Designing a minibinder against a putative oxidoreductase

The target is a putative oxidoreductase from the Terrabacteria group.

Target sequence: MNLNGKRVVVTGGGSGIGLAMALAFADEGAAVVITGRNQTKLAAAAAKHPNISSQVCDVADEAAVVALRDAMDADGGTDVLVNNAGIMHTFDVTQGFPLEKQLQEIDIDVSGPVRLVHHFLSGMLQRESVIVNVSSGLAYAPYAPAPVYSASKAFLHSYTQSLRAQLADTAVRVVELLPPVVDTELAADLDPSFPRISPEKLVAALLKGLKNNTDEITPGQSAQLKLMSRLAPGFLFQQMNKNAKR

Starting binder sequence: DEEEARREYRRYADALRRLFDAFLRTGPDDDDLSFVYDLGSNFVADFARRYGDPERTRKLFDLVDDFMREAFRR

Co-folded model of the target and the binder:
């Protein structure tokens, strides 16, 4: 896909991977709308590039999602929808981590992408368009300290496969980006022995994958996680969790 | 257990070859190489722990060594 002149939505675009993707799309000549829950962070991020604008949208809030869809439709529609918004909690299930936070994580990481696809799809069916679902290498093998996050990314991986199959004969392409650990604030508290890739390397892989019509973009270590999850899933699970608490 | 060890050796060897071949096709960088080496080496160690078969364990490590030579040639 040539991104010049395209209209792009990036959920969770105010920081980290989302911001890196938004800047890269904007550098390619796209008009990018970034969304998130924090107006101040979004405004600061949007100021980094003249082709980036912002709209506050909590993906857990259906009225906000509908308003975002309407704003995009009023301004020429949506060519690329990037489902990137997500949160991750690590916790020990025996220590009373709040149920509300666990369910909110599902609502953002699982229900959020479902809401966005549901409300954006009819408009996107009318044009050459792309849905990019940002899951994780953890979709292939869970990280036990992040049980809700790992499960949410496995959900999104499976959901994306079904979407791609249903939309195969339409003008809508479905792409999955499966990041490994990326060197961002989200990863700052993770085990320092986990290898990391830069946000720039991740984004370069995404842009290359979009240009080459790649269905599943597995940058860095995610490619090995995918392969080993098929060849030796029990070993891979133990390897991923060897330093984790039981 | 000799029959099981021989069957599992073939499974481990095949998985290692697929892992290494896929990695070499994609044009790796140094961070990815270290990860794949650790993954392969720990996978061979898993075989050794489960089956206690020094000869086949050495053959599996030979596959890891062959991979490293090929990776440094590039």

All the structures and effects described here are predictions from a structural model, plausible but not verified by measurement.

Q: What does F35->W + N42->A do to the starting binder?

A: Predicted affinity increases. Both positions lie in the binder's second helix. W35 rests against target P195, Q221 and Q224, as the phenylalanine does, but offers them a broader ring. A42 keeps the contact with target F235 and gives up the asparagine's packing and hydrogen bond with target Q239. The larger ring may cover its patch better, and alanine suits a helix, but neither substitution can be credited alone. This design becomes the template, the best so far and the one on which the next step builds.

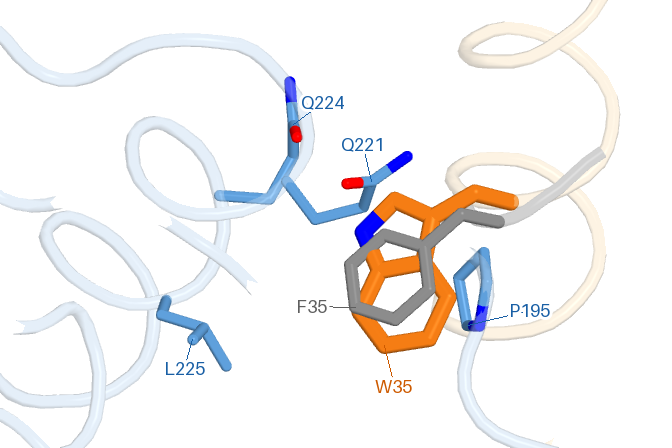
Binder F35->W beside target P195, Q221, Q224 and L225, with the old side chain in gray, the new one in orange and target residues in blue. Dashes in these pictures mark polar contacts in a single prediction; only those that persist from model to model count as bonds in the text.

Q: How does A15->I, in the binder's first helix, fare?

A: It is predicted to strengthen binding. Alanine reaches only target L231, whereas isoleucine reaches target M228 too, so the larger side chain probably fills out this hydrophobic patch. Elsewhere, binder D31 gains a salt bridge with target K201, binder R11 loses its hydrogen bond to the backbone of target L231, and binder F43 leaves target M228. I15 joins the template.

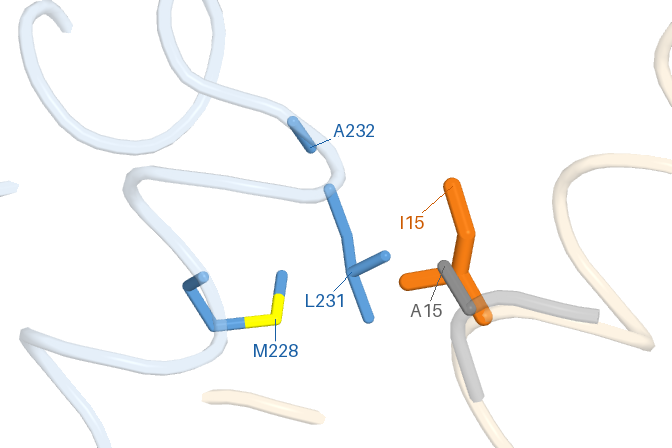
Binder A15->I with target M228, L231 and A232.

Q: What happens with F43->L in the second helix?

A: The predicted effect is negative. Binder F43 lies against target A232 and F235, and leucine retains only F235. Binder L19 also loses target L227, and binder L39 loses target F235. Leucine is still hydrophobic, so the ring's size and flat shape seem to matter, perhaps also for seating nearby side chains. The template keeps F43.

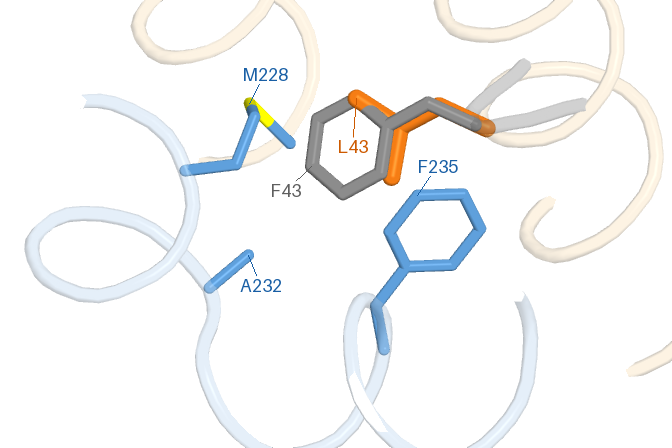
Binder F43->L with target M228, A232 and F235.

Q: What about F23->M + R50->K, in the first and second helix respectively?

A: The pair comes out behind in the prediction. Binder F23 only grazes target Q224, and methionine makes fuller contact. Binder R50 brushes target Q238, while lysine finds no lasting partner. The salt bridge to target K201 passes from binder D31 to D32, and binder R11 and F43 recover the contacts lost with A15->I. However, binder D32 comes away from target G220, and binder V36 from target Q224. This step cannot separate the two substitutions, and neither is kept.

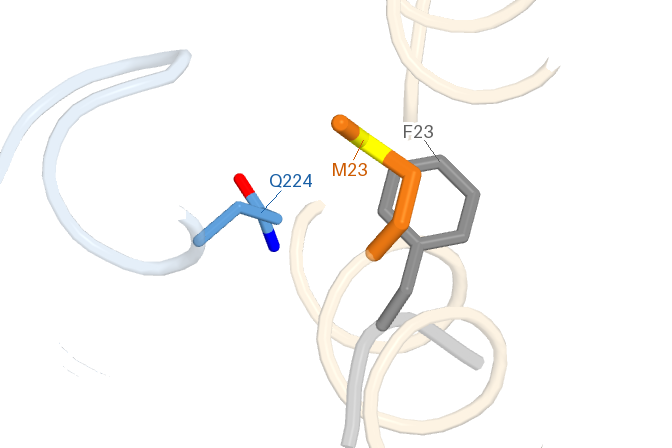
Binder F23->M next to target Q224.

Q: What is the effect of R11->W + D46->L?

A: Predicted affinity decreases sharply. In the template, R11 on the first helix makes slight contact with target L231, and D46 on the second lies against target F235. The variant cannot be placed reliably on the target, so there are no new contacts to explain the result. Trading two charged residues for hydrophobic ones might blur which face of the helices should meet the target, but either substitution could be responsible. Both are dropped.

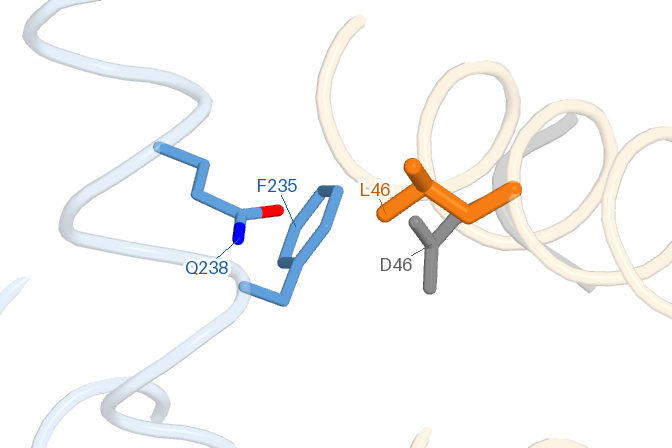
Binder D46->L near target F235 and Q238, with the variant overlaid on the template's pose.

Q: What does F23->M do by itself?

A: It is predicted to weaken binding, even without R50->K. Binder M23 again settles against target Q224, with much the same rearrangement around it, including the loss of binder V36 from target Q224 and binder D32 from target G220. A new contact at the substituted position can come with losses elsewhere. F23 stays.

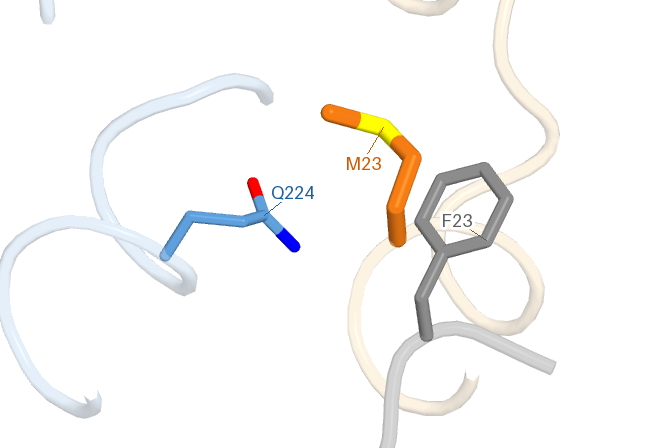
Binder F23->M and target Q224.

Q: How does V36->A + L39->M, within the second helix, compare?

A: It falls far behind in the prediction. Binder V36 touches target Q224, but the shorter alanine makes no sustained contact. Binder M39 keeps the leucine's contact with target F235 and adds Q239. Meanwhile, binder F23 closes in on target Q224, and binder D31 loses its salt bridge with target K201. A gap left by the valine is a plausible cause, though this pair alone cannot establish it. The template is unchanged.

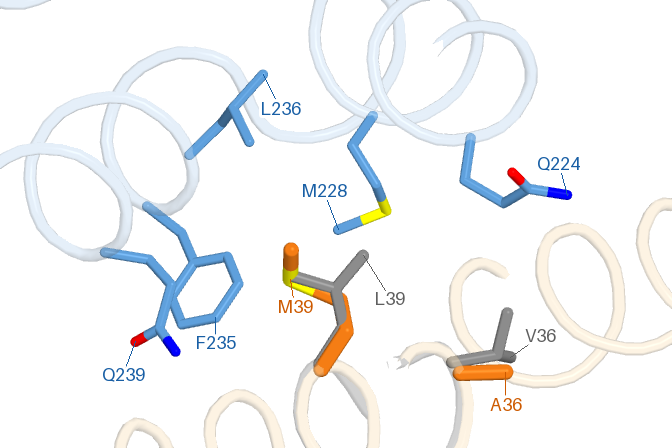
Binder V36->A + L39->M among target Q224, M228, F235, L236 and Q239.

Q: What comes of T26->S + P28->Q, in the loop between the binder's helices?

A: The pair is predicted to be advantageous. Neither threonine nor serine at binder position 26 holds a contact with the target, and nor does P28. Glutamine at 28, however, forms hydrogen bonds with the backbone of target G220 and with target Q224. Its amide can both donate and accept hydrogen bonds, which proline's side chain cannot do. Binder L39 also picks up target Q224, and binder D32 takes over from D31 in pairing with target K201. The new hydrogen bonds offer a likely explanation, although the substitutions are not tested separately. Both enter the template.

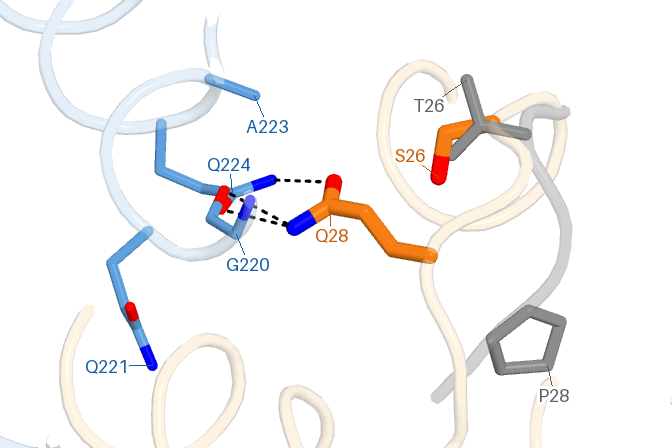
Binder T26->S + P28->Q near target G220, Q221, A223 and Q224, with the old binder overlaid on the new pose.

Q: What does L19->F + L39->M do?

A: Predicted affinity decreases. On the binder's first helix, L19 spans target Q224, L227 and M228, whereas phenylalanine misses L227. Binder M39 stays on target F235 but exchanges Q224 for Q239. Binder D31 regains its salt bridge with target K201, and binder W35 reaches target L225, yet these gains do not compensate. Leucine's branched shape may fit better at one or both positions, and both leucines remain.

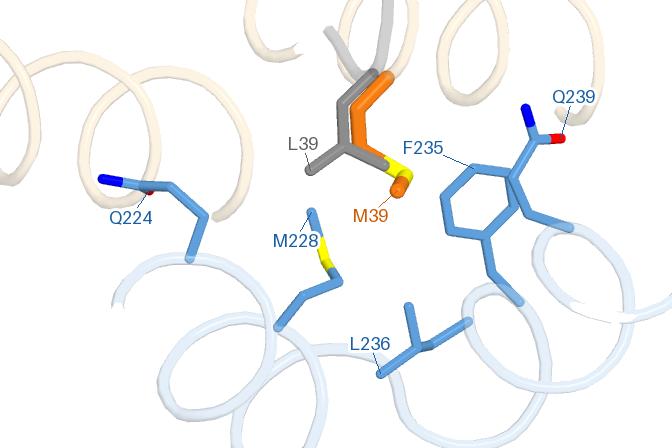
Binder L39->M with target Q224, M228, F235, L236 and Q239.

Q: How about A13->V + S41->Q, in the first and second helix respectively?

A: The predicted effect is negative. Neither binder position engages the target consistently, before or after. Elsewhere, binder R18 shifts from target L231 to L227, binder R11 bonds to the backbone of target L231, binder Q28 leans on target G220, and binder L39 leaves target Q224. These mixed changes do not clearly explain the result. Valine favors a helix less than alanine does, which could contribute. Neither substitution is adopted.

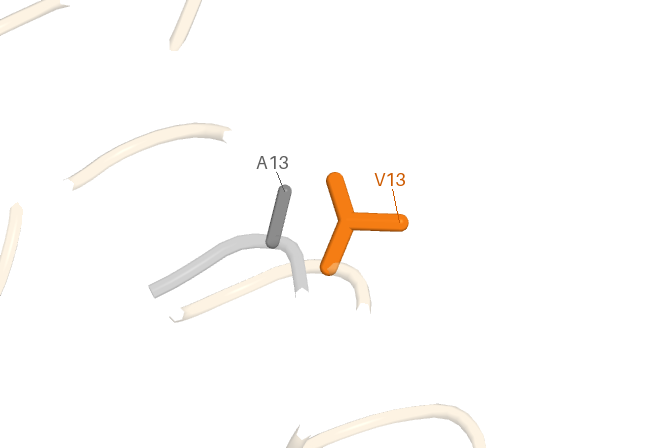
Binder A13->V, with no target residue near enough to draw.

Q: What happens with D31->E + V36->A, both in the second helix?

A: The combination is predicted to be very damaging. Binder residue 31 only skims target K201, whether it is aspartate or glutamate. Alanine at 36 again gives up target Q224, and binder L39 loses it too, while binder F43 gains target M228. Suspicion falls on V36->A, which this step shares with an earlier steep drop. The template stays as it is.

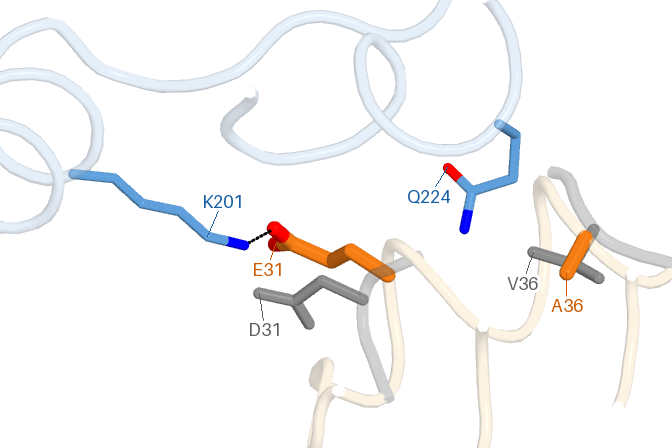
Binder D31->E + V36->A with target K201 and Q224.

Q: How does F23->M fare now that the template carries S26 and Q28?

A: It still comes out behind in the prediction. This time methionine, like phenylalanine, hardly reaches target Q224. Binder F43 gains target M228, and binder L39 slips off target Q224. Since methionine is unfavorable with or without a fuller contact of its own, the ring of F23 may matter mainly for supporting neighboring binder side chains. It is retained.

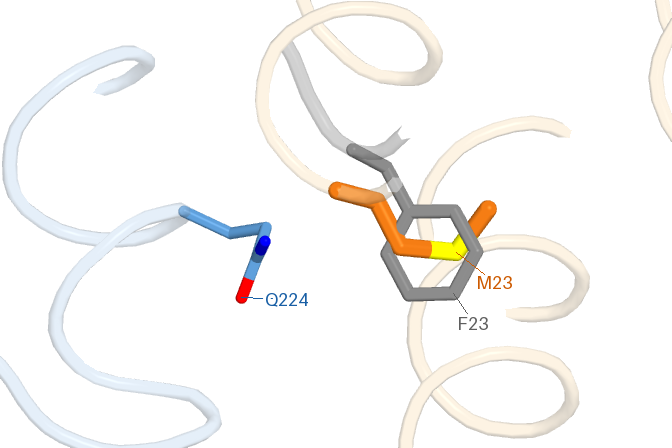
Binder F23->M shown with target Q224.

Q: What does V36->A do alone?

A: It is predicted to weaken binding greatly. Binder positions 36 and 39 both lose target Q224, and a new contact between binder F43 and target M228 does not make up for that. This single substitution is therefore enough for a large drop. Valine's extra methyl groups probably fill space against Q224 that alanine leaves empty. The template keeps V36.

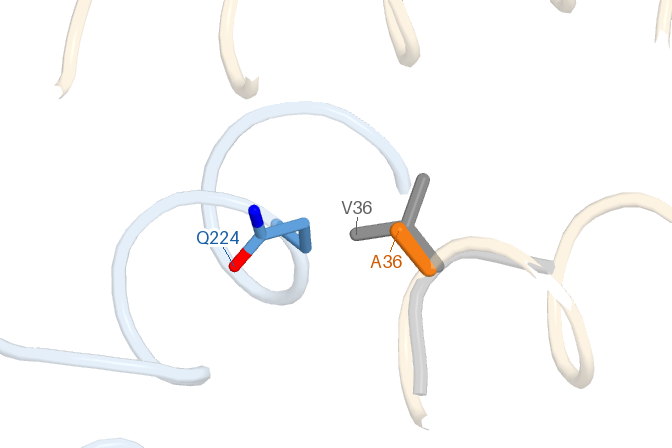
Binder V36->A beside target Q224.

Q: What is the effect of D1->G + F23->M?

A: Predicted affinity decreases. Position 1, at the binder's N terminus, has no lasting target partner as either residue, and position 23 remains at the edge of target Q224. Binder Q28 loses its hydrogen bonds to target G220 and Q224, and binder L39 also parts from Q224. The result agrees with F23->M alone and says little about the glycine. Neither is carried forward.

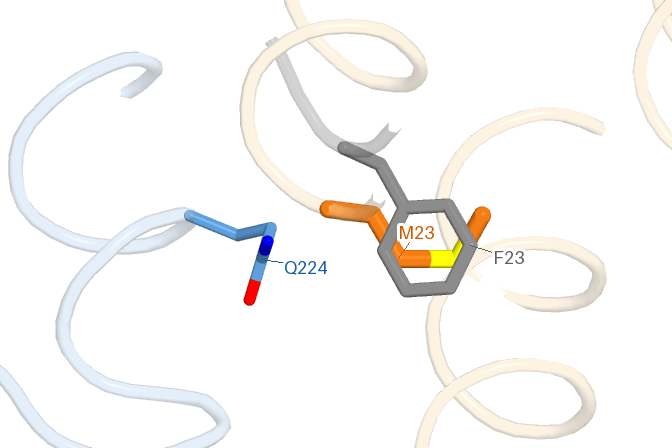
Binder F23->M in the vicinity of target Q224.

Q: What does D31->E do alone?

A: Predicted affinity is essentially unchanged. The longer glutamate forms a salt bridge with target K201, which binder D31 only just reaches. Binder D29 and D32 already pair with that lysine, so another acidic partner may have little to add. This also points to V36->A as the cause of the drop with D31->E + V36->A. The template retains D31.

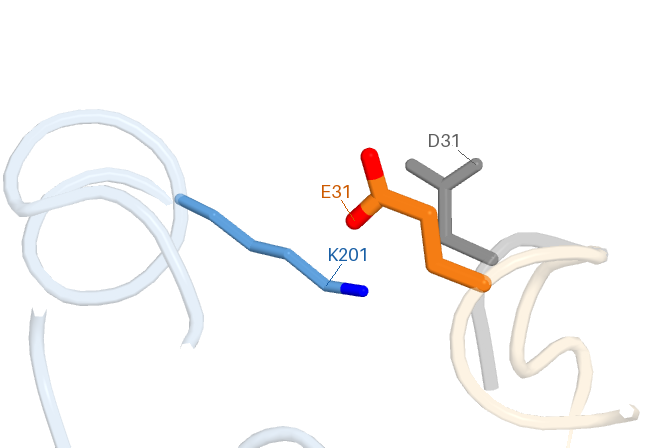
Binder D31->E beside target K201.

Q: How does E3->A + V36->A compare?

A: The predicted effect is strongly negative. Position 3, early in the binder's first helix, keeps no contact with the target in either form. Binder positions 36 and 39 once more lose target Q224, as they do with V36->A alone, so there is no need to invoke E3->A to explain the drop. Both are discarded.

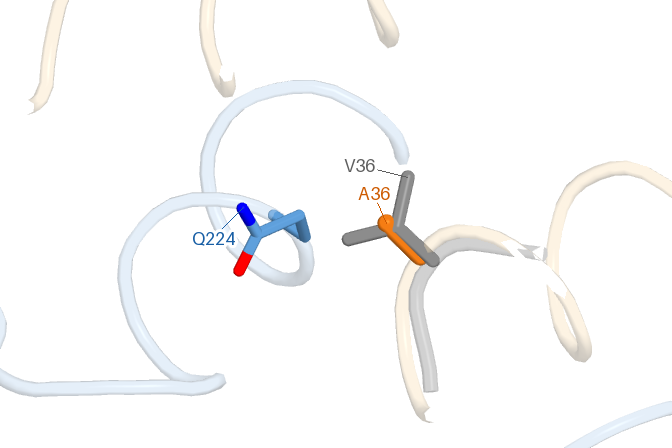
Binder V36->A and target Q224.

Q: What comes of A22->W + W35->T?

A: Predicted affinity decreases steeply. On the binder's first helix, A22 just brushes target L227, while tryptophan covers A223, Q224 and L227. On the second, threonine at 35 keeps target Q221 and Q224 but loses P195. Binder Q28 loses its hydrogen bonds to target G220 and Q224, and the salt bridge with target K201 moves from binder D32 to D31. Aromatic rings stack well on proline, so removing W35 may be costly, and the bulk of W22 might also displace the loop. The step does not distinguish these possibilities, and neither substitution is kept.

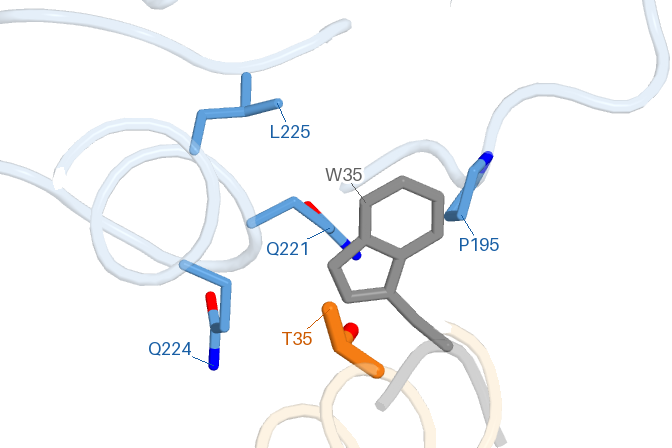
Binder W35->T with target P195, Q221, Q224 and L225.

Q: What happens with F23->Y?

A: It is predicted to weaken binding. Tyrosine, like phenylalanine, makes only glancing contact with target Q224. Binder W35 gains target L225 and binder F43 gains target M228, but binder L39 loses target Q224. An aromatic ring alone is apparently not enough, and the added hydroxyl may disturb the local packing. F23 stays.

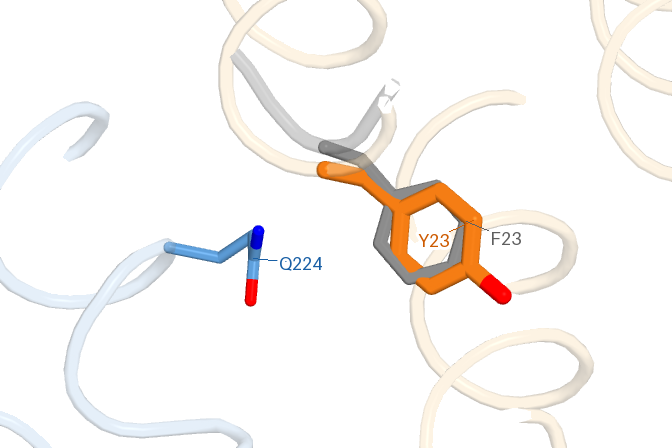
Binder F23->Y next to target Q224.

The best design overall carries A15->I + T26->S + P28->Q + F35->W + N42->A. It comes out far ahead of the starting binder in the prediction, with a confidently modelled interface.

Final binder sequence: DEEEARREYRRYADILRRLFDAFLRSGQDDDDLSWVYDLGSAFVADFARRYGDPERTRKLFDLVDDFMREAFRR

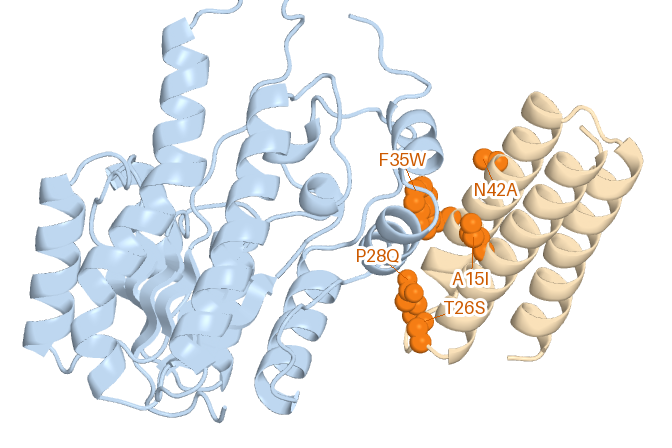
The whole final complex, with the target in pale blue, the binder in pale orange and the side chains that differ from the start as orange spheres.

Against this target, the predictions favor hydrophobic cover for target L227, M228, L231, A232 and F235. Binder I15 and L19 supply it from the first helix, flanked by R18, and L39, A42 and F43 supply it from the second, flanked by D46. Isoleucine is preferred to alanine at 15, and phenylalanine to leucine at 43. Close packing around target Q224 also appears important, particularly from binder V36, with the large ring of binder W35 extending to target P195 and Q221. At the polar end, the favored design has a loop glutamine at 28 bonding to target G220 and Q224, and acidic residues at 29 and 32 pairing with target K201.

The predictions argue most clearly against shrinking binder V36 to alanine, and also against replacing binder F23 with methionine or tyrosine, even though it hardly meets the target. R11->W + D46->L and A22->W + W35->T are strongly disfavored as pairs, and L19->F + L39->M and A13->V + S41->Q less so. They favor adding contacts while preserving the existing fit around target Q224 and F235.